Sequence changes in a minibinder against a Pseudomonas 3'-5' exonuclease

Target, the exonuclease or one domain of it: MNIEAKLLHLQAIQNLLAPYRYLYCVDLEATCDEVGESESPRQLAVVPAQMETIEIGLVVIDLETLEIVDEFQRFVRPQINPILTDFCKKLTSVQQTDVDSAGTYVEVGEELGAFLAQYPNAAWASWGNYDARQLKQDAGF

Starting binder: QSRMRFNSPNATLDDLDAFLAVVREAMDRFSRGKRRRPHLIIYPDAAPLFSSDGDDAEAIENQESVEINLSDF

A model of the two together, with the target as the first chain:
């Protein structure tokens, strides 16, 4: 990337982050099944509209120091499809025992809210827009 | 002396590189997945994040964001 393009990115990021003290770096894992290239989706144990978060990873960056200052990691017990597919376990490395002993999305969300109260005034980041879509879906259940 | 704010008007391309490095480190802490996408998206408001309120969930998707393709850096 040339210098002019980097400066445009710098300016865009600075403008977006100007009001915020913290950045939450978010990574989610969700229930899933293999959408085979030649397989019918009608045989899926987990359809995309039923995907549920099963792990929340969140790292807090202090934007004044550019240091990682905290992290939160919890498994989440899925309600719609409580038994993980083999595909999901392989893809995510999440085990059935991890989710079976976990709180629900609402319960873990309350714990996360208490954690994030320590770091008010935040923006957030994720890989692509999948996490934002997933969070909207979880909220609709 | 540490830099106090990445978002100051005095920030440089070295500060951009430092920012992206710490974000990469943060995002990698939970990456047990076999796949990593190069597109990082930064959203301006974490307040509706993890909300069970449907209006807040829609606000998440409608937020103005900045997309960064890390393979370009």
């Amino acid at each position: 990337m040339n210098i002019e393009a980097k400066l445009l990115h710098l300016q865009a990021i600075q403008n977006l982050l100007a009001p915020y003290r913290y950045l939450y770096c978010v990574d989610l894992e969700a229930t899933c099944d293999e959408v085979g290239e030649s397989e019918s989706p009608r045989q899926l144990a987990v359809v995309p509209a039923q995907m549920e978060t099963i792990e929340i990873g969140l790292v807090v960056i202090d934007l004044e120091t550019l240091e990682i200052v905290d992290e939160f990691q919890r498994f989440v017990r899925p309600q719609i499809n409580p038994i993980l597919t083999d595909f999901c376990k392989k893809l995510t490395s999440v085990q059935q025992t991890d989710v079976d002993s976990a709180g629900t999305y609402v319960e873990v969300g309350e714990e996360l809210g208490a954690f994030l109260a320590q770091y008010p005034n935040a923006a957030w980041a994720s890989w692509g827009n999948y996490d934002a879509r997933q969070l909207k879906q979880d909220a609709g259940f | 002396q540490s830099r106090m704010r990445f978002n100051s008007p005095n920030a440089t391309l070295d500060d951009l590189d430092a920012f992206l490095a710490v974000v990469r480190e943060a995002m990698d802490r939970f990456s047990r997945g076999k796949r990593r996408r190069p597109h990082l998206i930064i959203y301006p408001d974490a307040a509706p994040l993890f909300s069970s309120d449907g209006d807040d969930a829609e606000a998440i998707e409608n937020q103005e964001s900045v997309e960064i393709n890390l393979s370009d850096f």

All structures and effects on binding described here came from computed predictions, and none was measured.

Trial 1 made the change F6M in the starting binder, the first reference. Phe6, in a loop, lay against target Leu10, Ile13, Gln14 and Leu66, with a backbone hydrogen bond to Gln14. As I read the prediction, F6M was a non-event for binding, and the reference stayed. Methionine kept only Leu10 and Ile13, while binder Pro9 took up a backbone hydrogen bond to Gln14. The aromatic ring seemed dispensable.

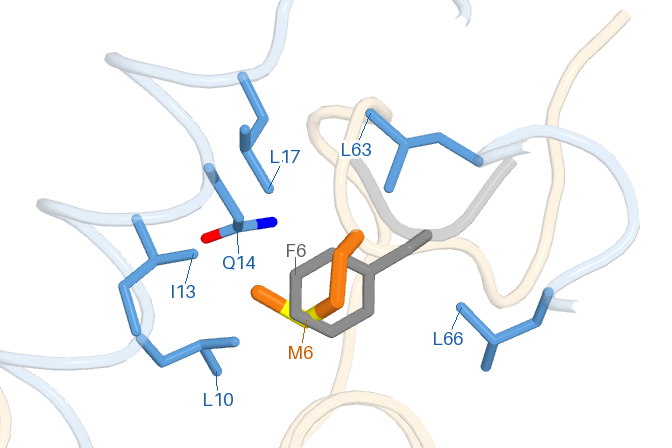
F6M near target Leu10, Ile13, Gln14 and Leu66, with the old side chain gray, the new one orange and target residues blue. Here and below, any dashes link polar atoms that lie close in one sampled model; some don't hold up in repeat predictions, and the text doesn't count them.

Trial 2 combined R3S+F30Y+P38Y+L40D. Arg3 and Pro38, both in loops, grazed target Glu64 and Trp127 respectively. Phe30, just past the first helix, covered target Gly57, Leu58, Val59, Glu71 and Gln73, and Leu40, in the first strand, rested on Trp127. Predicted binding worsened sharply. Ser3 still grazed Glu64, Tyr30 hydrogen-bonded to Glu71, Tyr38 reached target Leu91, and Asp40 left Trp127 for Tyr130. The binder shifted, losing backbone hydrogen bonds to target Ser126 and Gly128. A charge in place of the greasy Leu40 may have upset the strand pairing, though no change was tested alone.

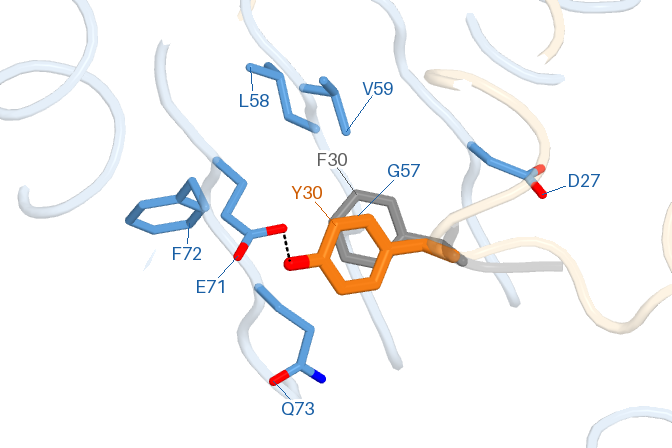
F30Y near target Gly57, Val59, Glu71 and Gln73.

Trial 3 applied R29S+Y43D+L49K+F73N. Arg29, on the first helix, touched target Val59 and Ile68 and formed a salt bridge with Glu71. Tyr43 met target Trp124 through both backbone and ring, Leu49 lay against Trp124 and Leu135, and the terminal Phe73 touched Met1, Lys6 and His9. With these changes, the modelled affinity fell steeply. The binder moved, Ser29 lost the salt bridge, Asp43 kept only the backbone bond, and Lys49 and Asn73 found no lasting partner. Stripping hydrophobic cover from several patches at once was the likely cause.

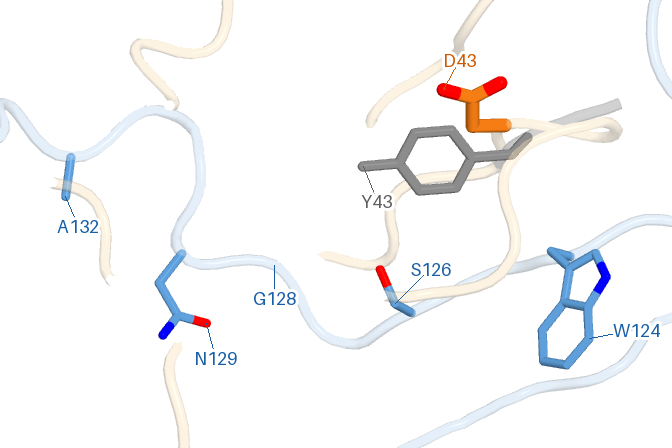
Y43D near target Trp124, Ser126 and Ala132.

Trial 4 introduced F6P+I41T+N69D+F73Y. Phe6 and Phe73 had the contacts described above. Ile41, in the first strand, paired its backbone with target Ser126 and leaned on Gly128 and Asn129, while Asn69, in the second strand, had no stable target contact. In a word, the predicted result was better, and this design became the reference. Thr41 kept the pairing and added a hydrogen bond to the Gly128 backbone, and Tyr73 hydrogen-bonded to target His9. Pro6 only skimmed the target, and Asp69 made no lasting contact. The new hydrogen bonds could have helped, as could a loop stiffened by proline, but the credit could not be divided.

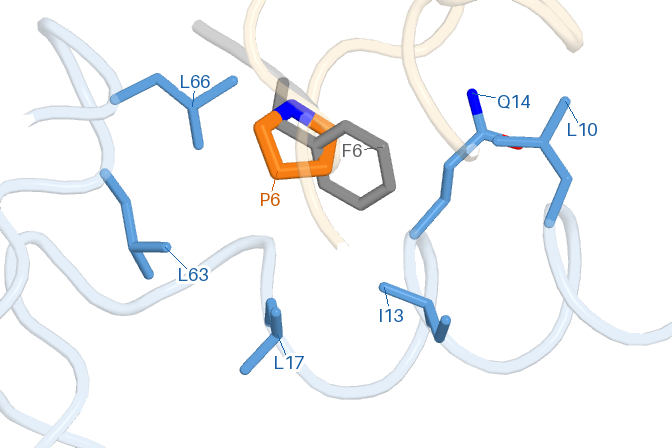
F6P near target Leu10, Ile13, Gln14 and Leu66.

Trial 5 tested D72L. Asp72, next to the binder's C-terminus, touched target Met1. The change appeared to have no effect on predicted binding and was dropped. Leucine merely brushed target Asn2, Ala5, Lys6 and His9, so it probably found no pocket to fill.

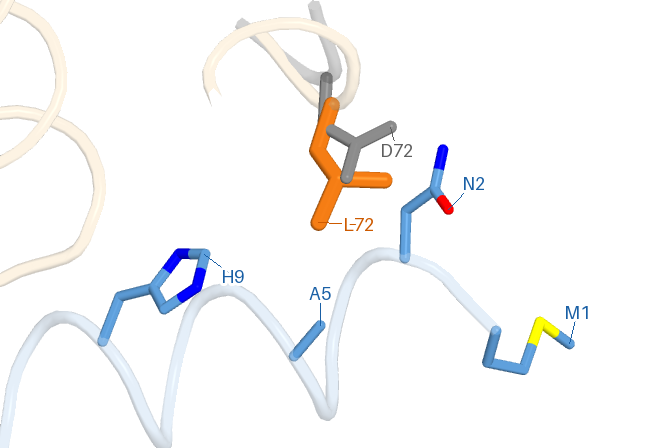
D72L near target Met1, Asn2, Ala5 and His9.

Trial 6 made the change R37H. In the current reference, Arg37 sat in the loop before the first strand without a persistent target contact. To my eye, R37H made no difference to computed binding, and the reference stood. Histidine settled against target Trp127, Gly128 and Tyr130. A ring suits such aromatic neighbors, but these contacts apparently added little.

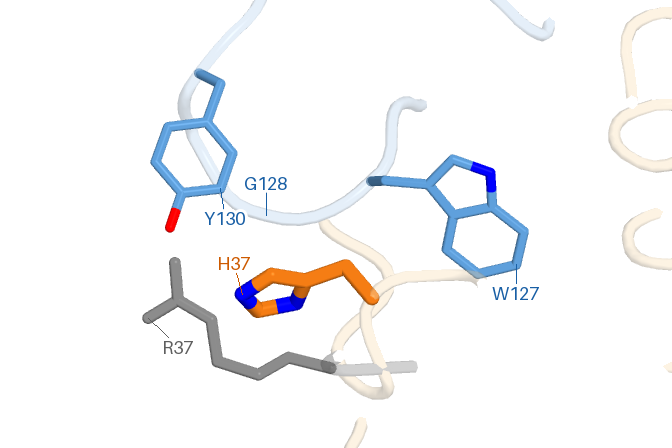
R37H near target Trp127, Gly128 and Tyr130.

Trial 7 tested M27L. Met27, on the first helix, sat against target Cys25, Ser126 and Trp127. Predicted binding improved, and this design became the reference. Leucine kept the same partners, while binder Arg24 and Asp28 came to rest on Trp127, Asp28 with a hydrogen bond. Binder Arg29 lost touch with target Ile68, and Phe30 with Leu58. The more compact, less flexible leucine may have let the helix settle toward the tryptophan.

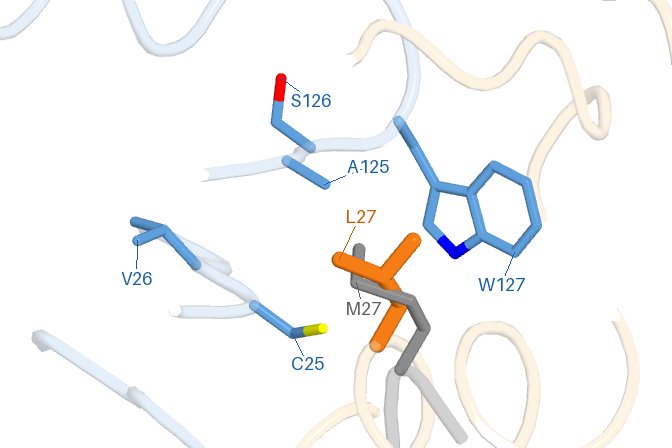
M27L near target Cys25, Ser126 and Trp127.

Trial 8 introduced P44S. Pro44, just after the first strand, touched target Leu16 and Tyr20. With serine in its place, the modelled affinity held steady, and the change was not kept. Ser44 met the same residues, suggesting that a small side chain sufficed without the rigid ring.

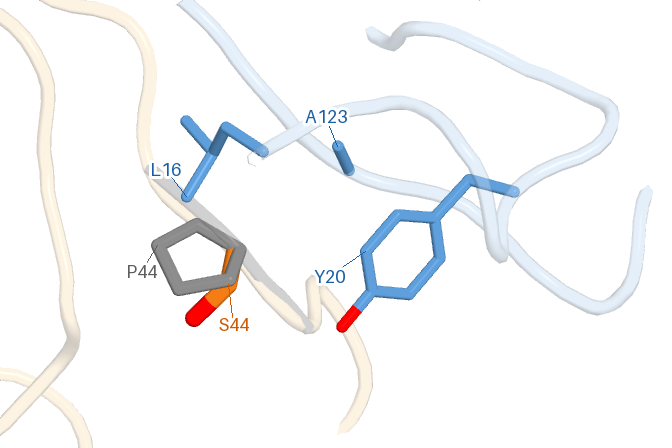
P44S near target Leu16 and Tyr20.

Trial 9 tried A11F. Ala11, in the loop before the first helix, lay just within reach of target Leu10 and Gln14. The one-word summary of the prediction was neutral, and Ala11 stayed. Phenylalanine made fuller contact with both, but binder Arg5 lost target Glu64, and Asn7 slipped off Leu17 and Ala18. The loop seemed to trade one set of contacts for another.

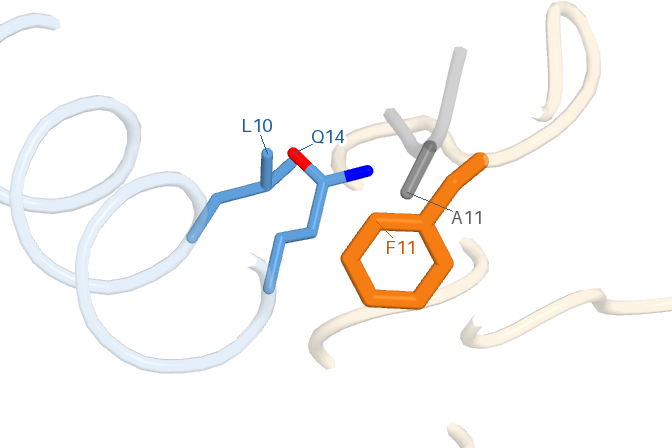
A11F near target Leu10 and Gln14.

Trial 10 made the change L27V. Leu27 lay against target Cys25, Ser126 and Trp127. The change appeared to impair predicted binding severely. Valine retained only Trp127. Being shorter than leucine or methionine, it probably could not fill the space toward Cys25 and Ser126, and its branching close to the backbone also suits a helix less well.

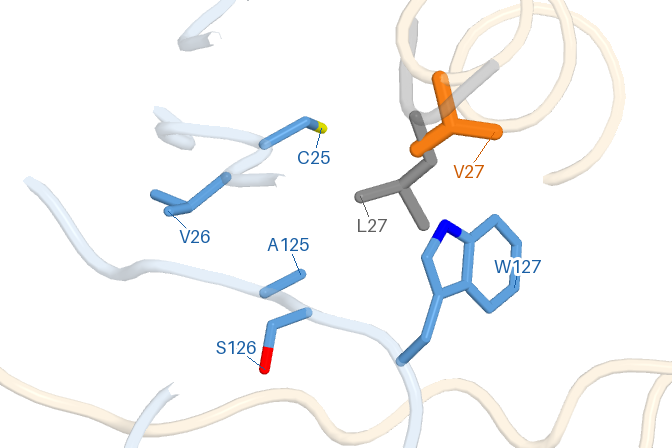
L27V near target Cys25, Ser126 and Trp127.

Trial 11 tested N7I. Asn7, in the N-terminal loop, hydrogen-bonded to the backbone of target Leu17 and Tyr20 and touched Leu17 and Ala18. By my reading, N7I left expected binding where it was, and it was set aside. Isoleucine gave up those bonds and moved to target Ile13 and Gln14, while binder Arg5 bonded to the Tyr20 backbone instead. Again the loop seemed able to rearrange at little cost.

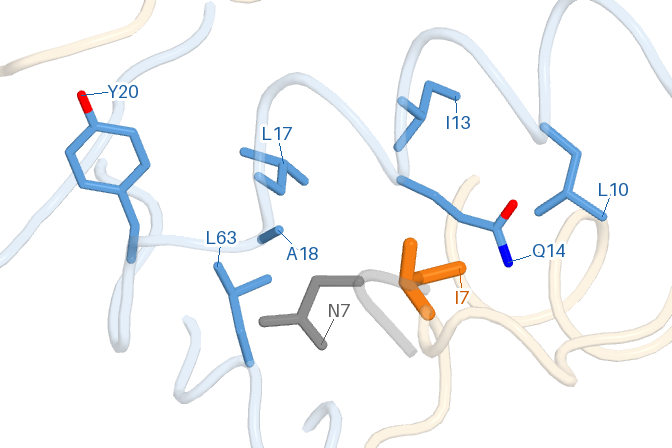
N7I near target Ile13, Gln14, Leu17, Ala18 and Tyr20.

Trial 12 introduced A57V. Ala57, on the second helix, touched target Lys136. Computed binding held, and the reference was unchanged. Valine kept Lys136 and also reached target Ala139, but that small addition, probably at the rim of the interface, brought no clear benefit.

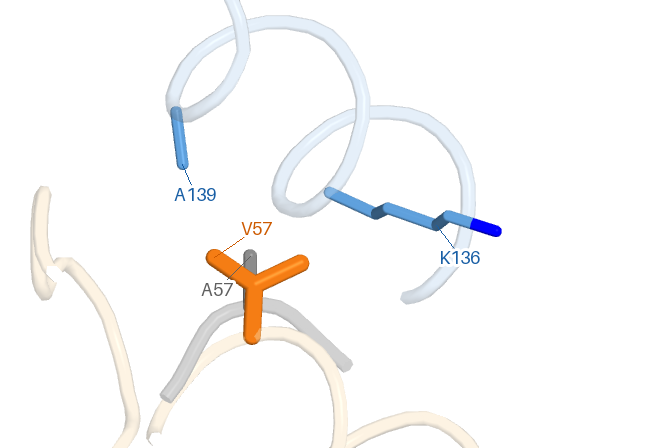
A57V near target Lys136 and Ala139.

Trial 13 combined V22M+R24E+L27F+F50I. On the first helix, Val22 touched target Ile61 and Leu66, Arg24 lay on Trp127, and Leu27 met Cys25, Ser126 and Trp127. Phe50, in a loop, sat among target Ile56, Leu58, Leu112 and Leu135. Once these changes were made, the predicted affinity dropped a long way. Met22 added target Ile68, and Phe27 added Val26 and Asp27. However, Glu24 hardly reached Trp127, binder Asp28 lost its hydrogen bond there, and Ile50 exchanged its whole hydrophobic cluster for target Leu116. Leaving that cluster and crowding the helix with Phe27 were both plausible causes.

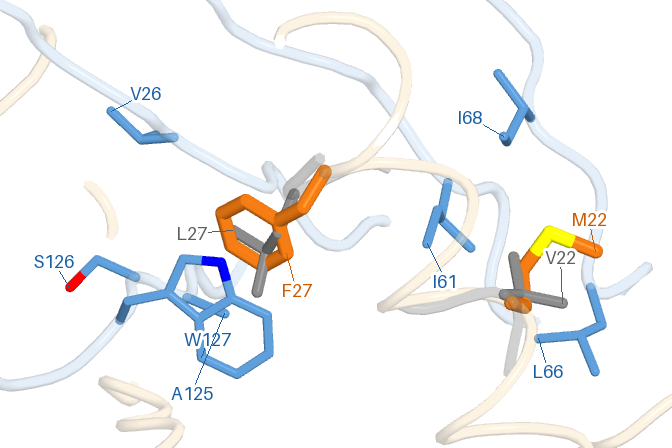
L27F and V22M near target Val26, Ile61, Leu66, Ile68, Ser126 and Trp127.

Trial 14 applied S8K+F19A+H39A+Y43F. Ser8 made a backbone hydrogen bond to target Gln14, and Phe19, on the first helix, lay among Ile13, Leu17, Leu23 and Leu66. In the first strand, His39 paired with target Gly128, and Tyr43 paired with Trp124 while touching it and Ala132. Put in a word, the prediction was worse. Ala39 and Phe43 preserved their predecessors' contacts, but Lys8 lost hold of the target and Ala19 kept only Leu66. The gap left by the Phe19 ring was the likeliest cause, although it was not isolated.

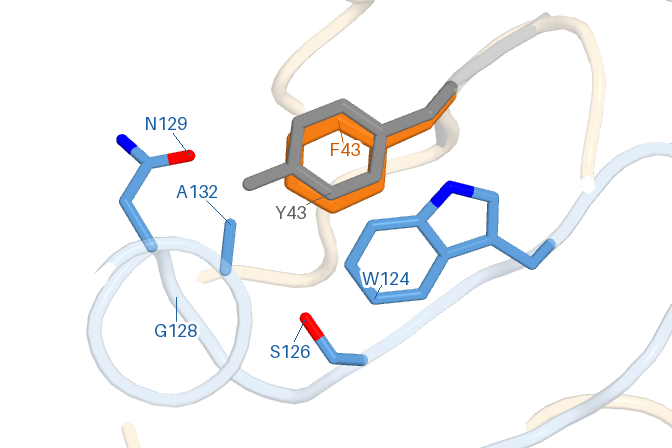
Y43F near target Trp124 and Ala132.

Trial 15 tried L27F+D45Q+S65I+I68R. Leu27 occupied its site by target Cys25, Ser126 and Trp127. Asp45 had a backbone hydrogen bond to target Tyr20, Ser65 grazed Leu16, and Ile68, in the second strand, lay against His9 and Ile13. The set appeared to weaken modelled binding greatly. Phe27 added target Ala125, Gln45 lost the hydrogen bond, Ile65 had no regular partner, and Arg68 kept only His9. Arginine probably suited the hydrophobic Ile13 poorly. Both designs carrying Phe27 fared badly, which cast suspicion on its bulk without proving it responsible.

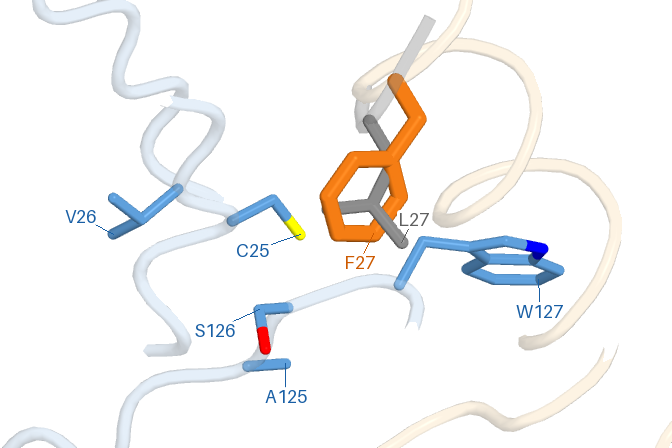
L27F near target Cys25, Ala125, Ser126 and Trp127.

Trial 16 combined V22Y+A26V+S31R+L49Y. Val22 touched target Ile61 and Leu66, and Ala26, a helical turn along, nestled against Cys25, Val59, Ile61 and Ile68. Among the loop residues, Ser31 grazed target Asp27, and Leu49 met Trp124 and Leu135. As I saw it, this was a loss for predicted binding. Tyr22 hydrogen-bonded to the backbone of target Leu66 and Ile68, and Arg31 formed a salt bridge with Asp27. Yet Val26 lost Ile61, Tyr49 swapped Leu135 for Ala132, and binder Phe19 lost Ile13. The larger side chains may have spoiled a close fit, outweighing the new polar bonds.

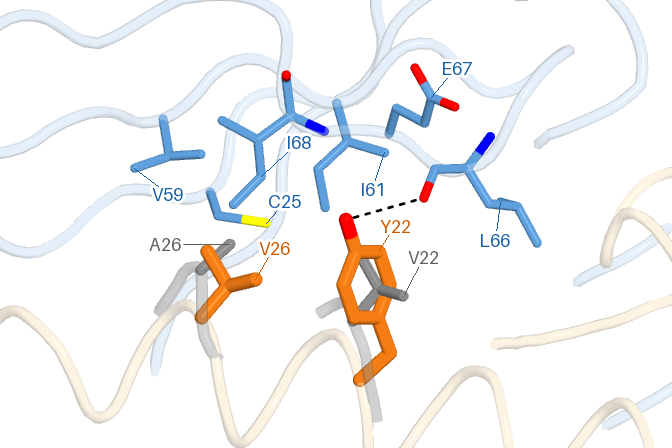
A26V and V22Y near target Cys25, Val59, Ile61, Leu66 and Ile68.

Trial 17 tested T41V. Thr41 paired with the backbone of target Ser126 and hydrogen-bonded to that of Gly128. Predicted binding stayed level, and threonine was retained. Valine, similar in shape but lacking the hydroxyl, kept the pairing and simply rested against Gly128. The side-chain hydrogen bond therefore seemed unlikely to explain the gain in trial 4.

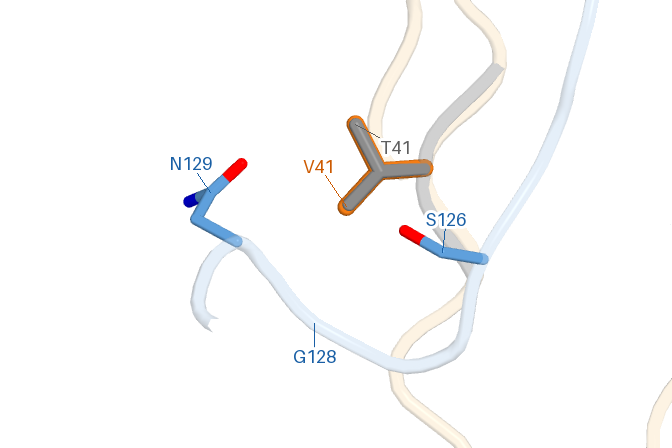
T41V near target Ser126 and Gly128.

The best design was that of trial 7, carrying F6P+M27L+I41T+N69D+F73Y. It had a confidently modelled interface and was predicted to bind far better than the starting binder.

Final binder: QSRMRPNSPNATLDDLDAFLAVVREALDRFSRGKRRRPHLTIYPDAAPLFSSDGDDAEAIENQESVEIDLSDY

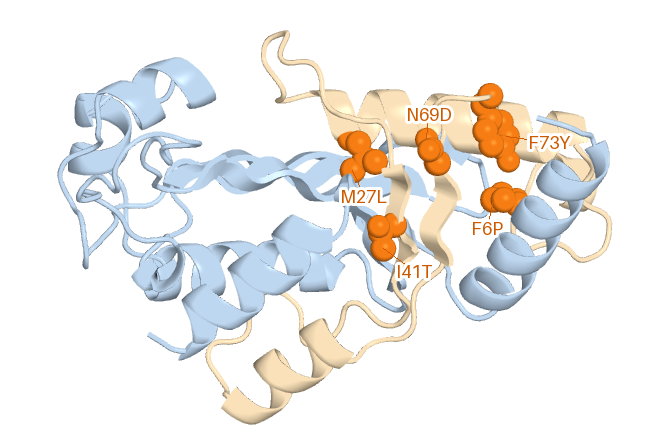
The final complex, with the target pale blue, the binder pale orange and the side chains that differ from the start as orange spheres.

Overall, the predictions favored a binder that paired a strand with the target backbone at Trp124, Ser126 and Gly128 and surrounded it with well-fitted hydrophobic side chains. The clearest preference was at binder position 27, facing target Cys25, Ser126 and Trp127. Leucine did better there than methionine, valine did far worse, and phenylalanine was suspect.

On the weaker evidence of combined changes, the predictions favored large aromatics at binder positions 19 and 50, a ring at 43 against target Trp124, aliphatic residues at 40, 49 and 68, and small ones at 22 and 26. Designs that put charges on those hydrophobic contacts, removed the rings or enlarged the close-fitting helix residues all did worse. Binder positions 6, 7, 11, 37, 41, 44, 57 and 72 tolerated the substitutions tried, and extra contacts in single changes there brought no predicted gain.